# A minibinder against an HPt domain-containing protein

The binder covered a largely helical, hydrophobic surface of an HPt domain-containing protein from Hyphomonadaceae. Leucines, valines and alanines made up much of this surface, with polar and charged side chains among them. All structures and changes in binding described here were computed, not measured.

Target sequence: MVKSLFKMFNKPKKGKELLTELDVSRVVGKPAEAEDSSEETPSDESIAQSNIEVWKQNDLDLLQVTWDACRQDPSNEESGEAFRNALHNLHGASGAYGGGALTRLSGSLHQLVSGVEDFHEEAALINLHVQACRATSFGESADGVADAVCDALEFQVGMRLIG

Starting binder, 93 residues: MRIREELIEVLREALEYLAEKYGFTEEERREIERLFRDFVDSMNSDPDAFRESFSELREFFRELNEKYGLEEDGEFDSLEQILIAILISFLFQ

Here is the predicted structure of the unmutated complex.
């Protein structure tokens, strides 16, 4: 079984497919909002927080769905525009969703998608950003790990923009 | 977790592939083994140890890239992206 992974990497397209199809919701075994409804009877402030969490998750879901459509049909300009619009909306709203890593990640992705001539050639790097954005909805991480992810992704984007 | 273990194995195989393809010295191969072991061992450690081991591994990759010109092969970008994927898998902890 180990030899099959070695064969997969020796074929570079196989390695890129693994990264392009990475789905962080399958990593932890914790479903993103396994139950969509809340059974709690919260205060007004608790209701506002629940609405923000729903809006954040909806924006992240839309980002994922539009990315999937765009990835599956790269020649479709409408799907590419839908992805750009979902990304723009997420980045603009990220401060309301708690900012931090989400703001950095959506901003980095926005720079990549806006700055390169054909972003479809960067599918693995885009998917890594999309998955990192989704990961911010699963709970708090240690600050050092989130910063390291943002630093590494921002560096990769920077390298694309100067080239 | 299954996907984390798969990513770690992909990284190990990628490093072995590059070592054979570019002919890394025995000293470089031993340093890769040490850094990789430290990185894997740190994954269940405190976050500072994990971040430090990740940083050391990335710095050594950069040194290898400068020496061997790995970035022109596209496979080096994939290697760094595998590292990023592993980091993302730990964002949830």
């Amino acid at each position: 079984m180990v030899k099959s992974l070695f064969k997969m990497f020796n074929k570079p397209k196989k390695g890129k497919e693994l990264l392009t199809e990475l789905d962080v919701s399958r990593v932890v075994g914790k479903p993103a909002e396994a139950e969509d409804s809340s059974e709690e009877t919260p205060s007004d402030e608790s209701i506002a927080q629940s609405n923000i969490e729903v809006w954040k998750q909806n924006d992240l879901d839309l980002l994922q769905v539009t990315w999937d459509a765009c990835r599956q049909d790269p020649s479709n300009e409408e799907s590419g525009e839908a992805f750009r619009n979902a990304l723009h909306n997420l980045h603009g709203a990220s401060g309301a969703y708690g900012g931090g890593a989400l703001t950095r990640l959506s901003g980095s992705l926005h720079q990549l998608v806006s700055g390169v001539e054909d972003f479809h050639e960067e599918a693995a790097l885009i998917n890594l950003h999309v998955q990192a954005c989704r990961a911010t909805s699963f709970g708090e991480s240690a600050d050092g790990v989130a910063d390291a992810v943002c630093d590494a992704l921002e560096f990769q984007v920077g390298m694309r923009l100067i080239g | 977790m299954r996907i984390r273990e798969e990513l770690i194995e992909v990284l190990r195989e990628a490093l072995e592939y590059l070592a054979e393809k570019y002919g890394f010295t025995e000293e470089e191969r031993r340093e890769i083994e040490r850094l990789f072991r430290d990185f894997v061992d740190s994954m269940n450690s405190d976050p500072d140890a994990f971040r430090e081991s990740f940083s050391e591994l990335r710095e050594f990759f950069r040194e290898l890239n400068e020496k061997y010109g790995l970035e022109e092969d596209g496979e080096f970008d994939s290697l760094e992206q595998i590292l990023i994927a592993i980091l993302i898998s730990f964002l949830f902890q």

The binder's fourth helix supplied most of the contacts, with its first and third helices touching further parts of the site. Each mutant was made from, and compared with, the best design so far.

## Q81F

Binder Q81, in helix 4, lay against target L128 and hydrogen-bonded to Q156. With phenylalanine there, computed binding went down. The ring touched target L19, A124, L125, L128 and Q156, but in this setting the wider contact apparently did not repay the lost hydrogen bond.

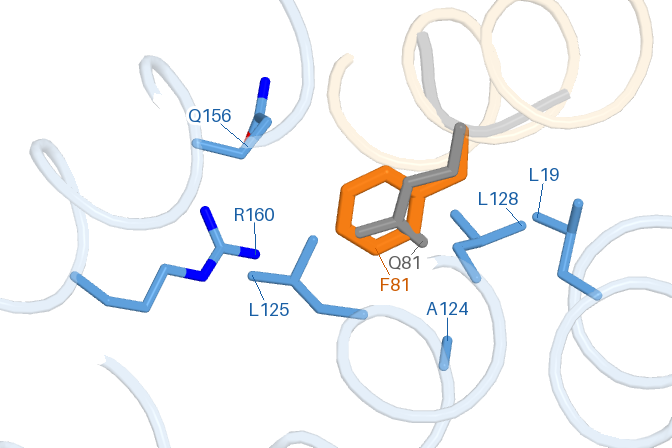
Q81F near target L19, L128 and Q156, with the old side chain gray, the new one orange and target residues blue. Here and below, any dashes link polar atoms that lie close in one sampled model; only those that persist from model to model count as bonds in the text.

## M1L and Y17H

The binder's terminal M1 rested on target V27 and V28, and Y17 in helix 1 met F9 and N10. Replacing both left computed binding about level. L1 only grazed target R26 and V27, and H17 kept no steady contact, suggesting that the original contacts contributed little.

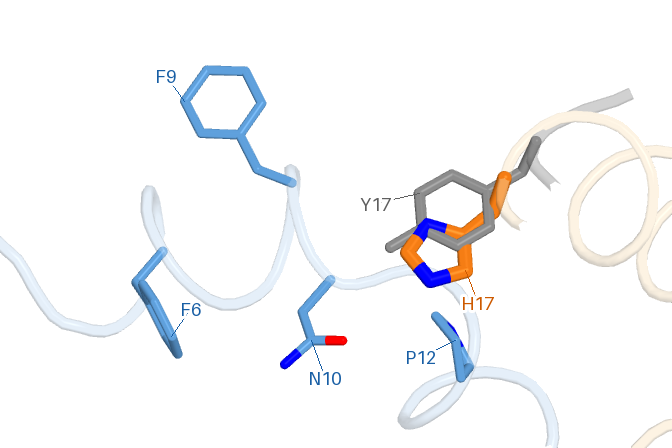
Y17H near target F6, F9, N10 and P12.

## V40L

Binder V40, in helix 2, had no consistent contact with the target. Computed binding hardly moved with leucine, which likewise stayed out of the interface.

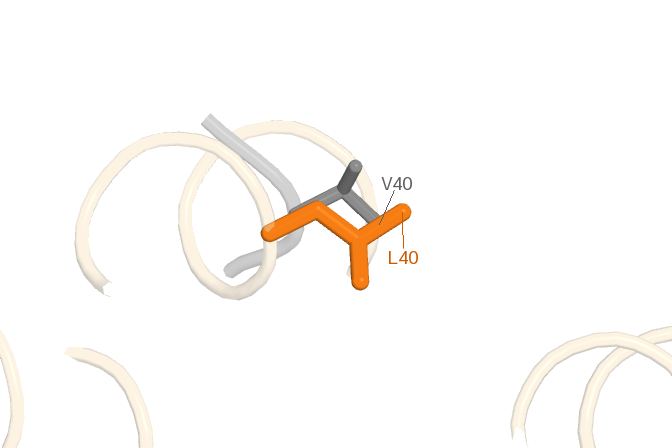
V40L, with no target residue close enough to draw.

## F90L

Binder F90, in helix 4, just brushed target V145. The mutant showed essentially unchanged computed binding. Leucine brushed the same valine, so one marginal contact seemed to have replaced another.

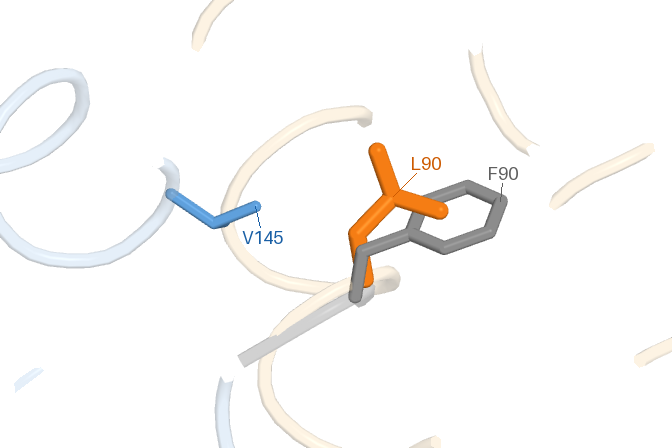
F90L beside target V145.

## I88E

Binder I88, in helix 4, nestled against target L128, A132 and V149. Glutamate sent computed binding sharply down, and the mutant could not be placed reliably on the target. A carboxylate among these nonpolar groups would probably have shed water without finding a compensating partner.

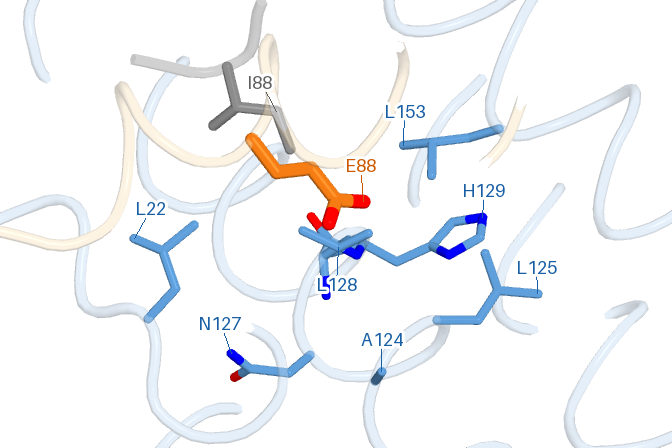
I88E laid onto the earlier design's pose, near target L22, L125, L128 and L153.

## M1N and R37S

Binder M1 touched target V27 and V28, whereas R37 in helix 2 had no steady partner. Computed binding went up, and this mutant became the best design so far.

N1 stayed against target V27 and hydrogen-bonded to its backbone, while S37 remained out of contact. Elsewhere, binder R51 gained a hydrogen bond to the backbone of target D143, and binder F50 lost touch with V145. The new polar bonds may have helped, but neither replacement was tested alone.

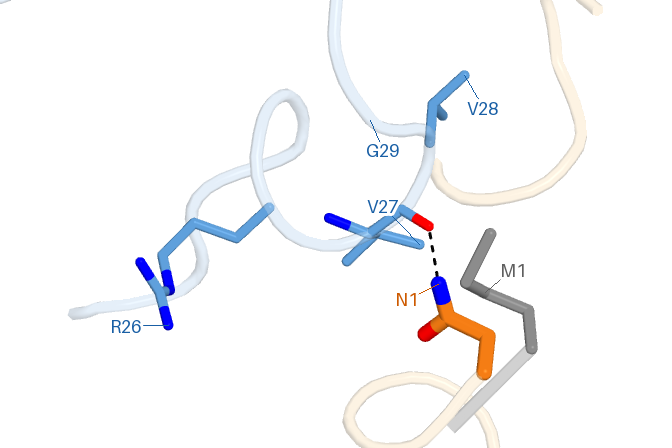
M1N beside target R26, V27, V28 and G29.

## I88M

Binder I88 now contacted target L128, Q131, A132 and V149. Computed binding fell steeply with methionine, which kept the other partners but lost V149. Hydrophobicity alone was evidently insufficient: the compact, branched isoleucine probably fitted this patch better than a flexible, unbranched chain.

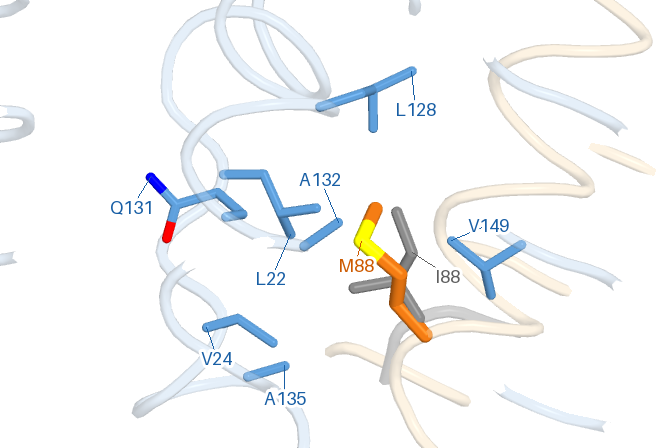
I88M among target L128, Q131, A132 and V149.

## R34E and S45G

Neither R34 nor S45, both in binder helix 2, steadily touched the target. Together the replacements brought computed binding down. The new residues made no contact either, although binder D77, Q81 and R51 lost some of theirs. Glycine may have loosened the helix, but the contacts did not establish a cause.

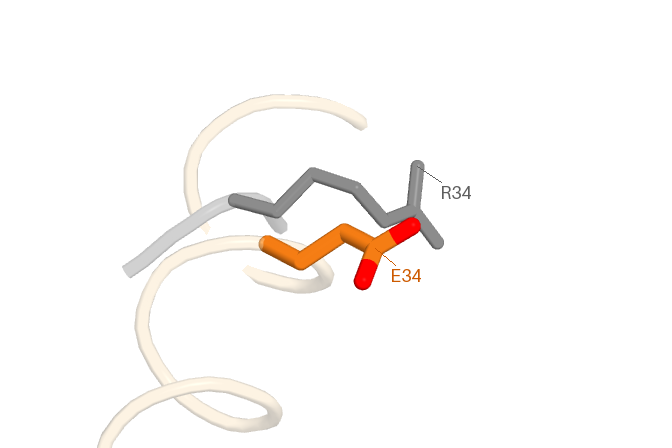
R34E, with no target residue within drawing range.

## Q81T

Binder Q81 leaned on target L128 and Q156 and hydrogen-bonded to the latter. Threonine produced a large drop in computed binding. It only skimmed target L19, L128, Q156 and R160, and was probably too short to supply either the hydrogen bond or substantial packing.

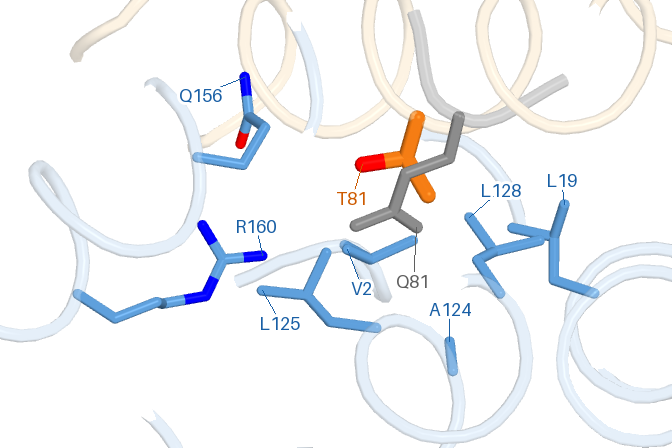
Q81T near target L19, L128, Q156 and R160.

## Q81M

Methionine was next put in place of the same glutamine, the partner of target L128 and Q156. Computed binding went down, though less than with threonine. M81 reached target L19, A124, L125 and L128 but left Q156. Its length plausibly preserved packing, while its thioether was a poor substitute for a hydrogen-bonding amide.

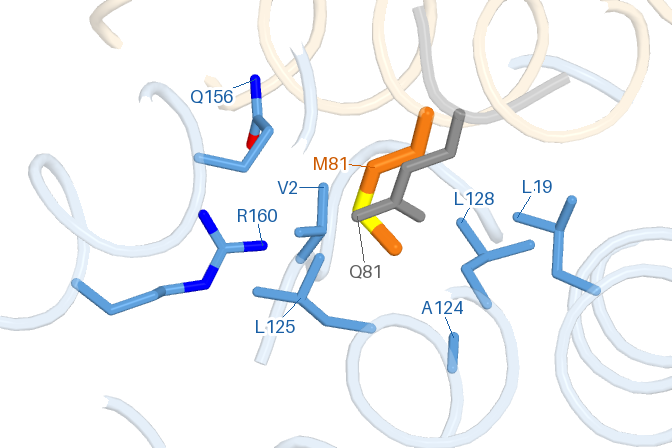
Q81M near target L19, A124, L125, L128 and Q156.

## F50I

Binder F50, in helix 3, had by now no steady target contact. Isoleucine raised computed binding and was carried forward with N1 and S37. I50 settled against target V145, while neighboring binder R51 lost its contacts with V145 and D143. The smaller aliphatic side chain probably fitted the valine better than the ring had.

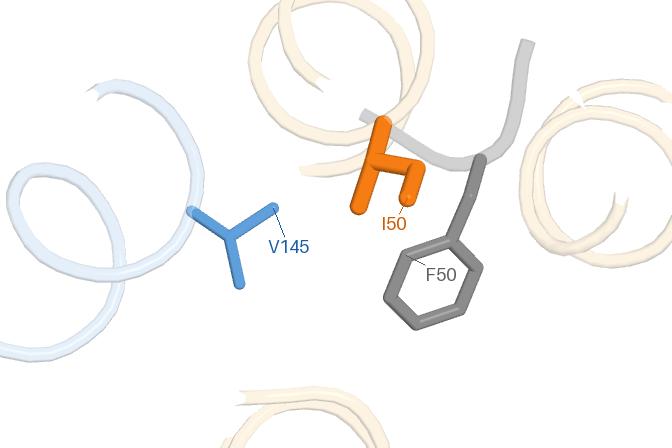
F50I beside target V145.

## R34E

Binder R34, still without a target partner, was now replaced alone. Computed binding held steady, and E34 made no contact. This hinted that S45G, or the combination, had caused the earlier decline, although the background now also included I50.

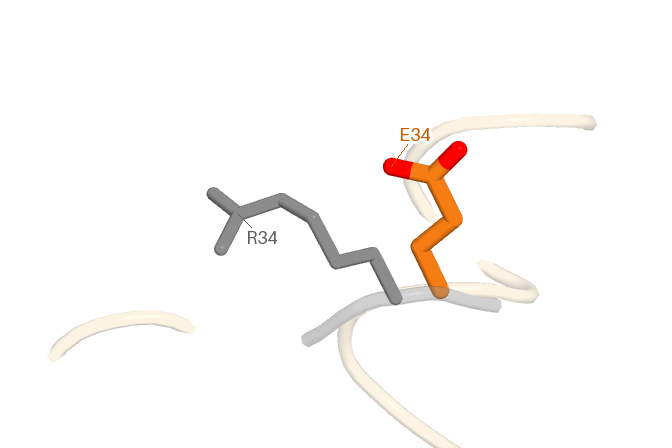
R34E, with no target residue near enough to appear.

## F90Y

Binder F90 no longer touched the target consistently. With tyrosine, computed binding went up, making this mutant the best design so far. Y90 lay against target V145, which leucine had only brushed. The hydroxyl may have favored a better ring position at the edge of the site, but no hydrogen bond to the target appeared.

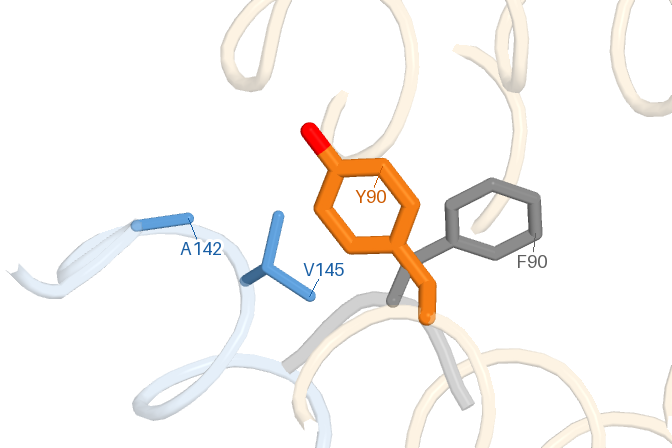
F90Y near target A142 and V145.

## A85N

Binder A85, in helix 4, lightly touched target L19, L22 and L128. Asparagine made no appreciable difference to computed binding. It pressed against target V24 and L128, but any benefit may have been offset by placing an amide among nonpolar groups.

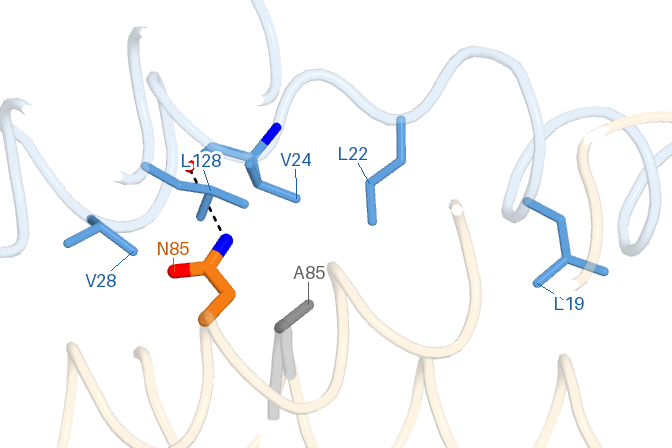
A85N among target L19, L22, V24 and L128.

## R30D and Q81F

Binder R30, in helix 2, had no steady contact, while Q81 still met target L128 and hydrogen-bonded to Q156. Computed binding stayed about the same, and the pair was not kept. D30 remained outside the interface, and F81 touched target K16, A124, L125, L128 and Q156. Unlike in the starting design, the ring's packing may have made up for the hydrogen bond, but R30D and the changed background prevented a firm conclusion.

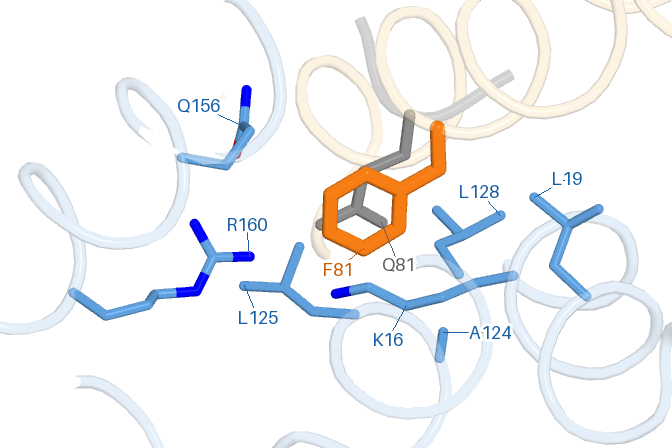
Q81F near target K16, A124, L125, L128 and Q156.

## L7M and K21R

In binder helix 1, L7 rested against target L18 and K21 had no regular partner. These conservative replacements left computed binding much as it was. M7 still met L18 and R21 touched nothing steadily, consistent with little change at the interface.

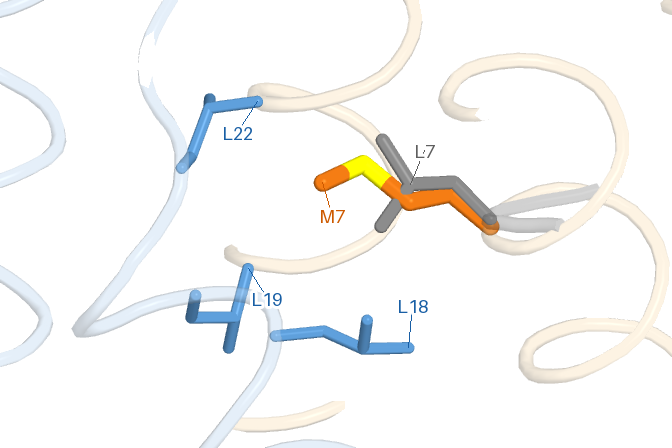
L7M near target L18, L19 and L22.

## What the target favored

The best design overall carried M1N, R37S, F50I and F90Y. Its computed binding was far above that of the start, and its interface was predicted with confidence.

Final binder: NRIREELIEVLREALEYLAEKYGFTEEERREIERLFSDFVDSMNSDPDAIRESFSELREFFRELNEKYGLEEDGEFDSLEQILIAILISYLFQ

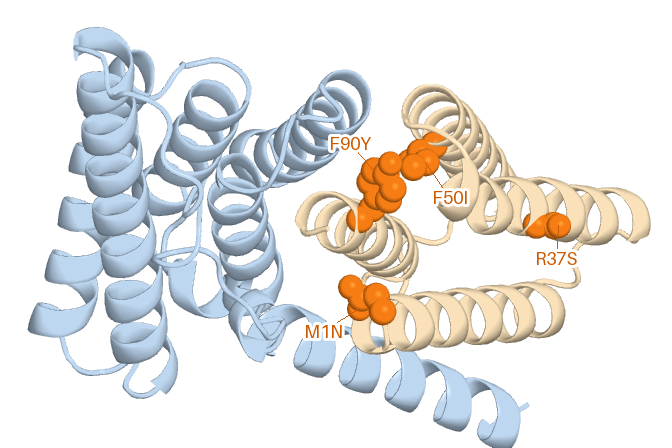
The final complex, with the target pale blue, the binder pale orange and the side chains changed from the start as orange spheres.

The predictions favored a closely fitted hydrophobic face on binder helix 4. Isoleucine suited position 88, against target L128, Q131, A132 and V149. Binder I84, L87, L91 and F92 extended this face but were never varied. Around target V145, the favored binder residues were isoleucine at 50 and tyrosine at 90.

Beside this face, glutamine was the most dependable choice at binder position 81, touching target L128 and hydrogen-bonding to Q156. Binder E80 also bonded to Q156, and D77 formed a salt bridge with target R160, though neither was tested. N1 and S37 were favored only as a pair.

The predictions argued most strongly against glutamate or methionine at binder position 88 and the short threonine at 81. Nonpolar replacements at 81 brought no gain despite touching more of the target, and the combination of R34E and S45G was also unfavorable.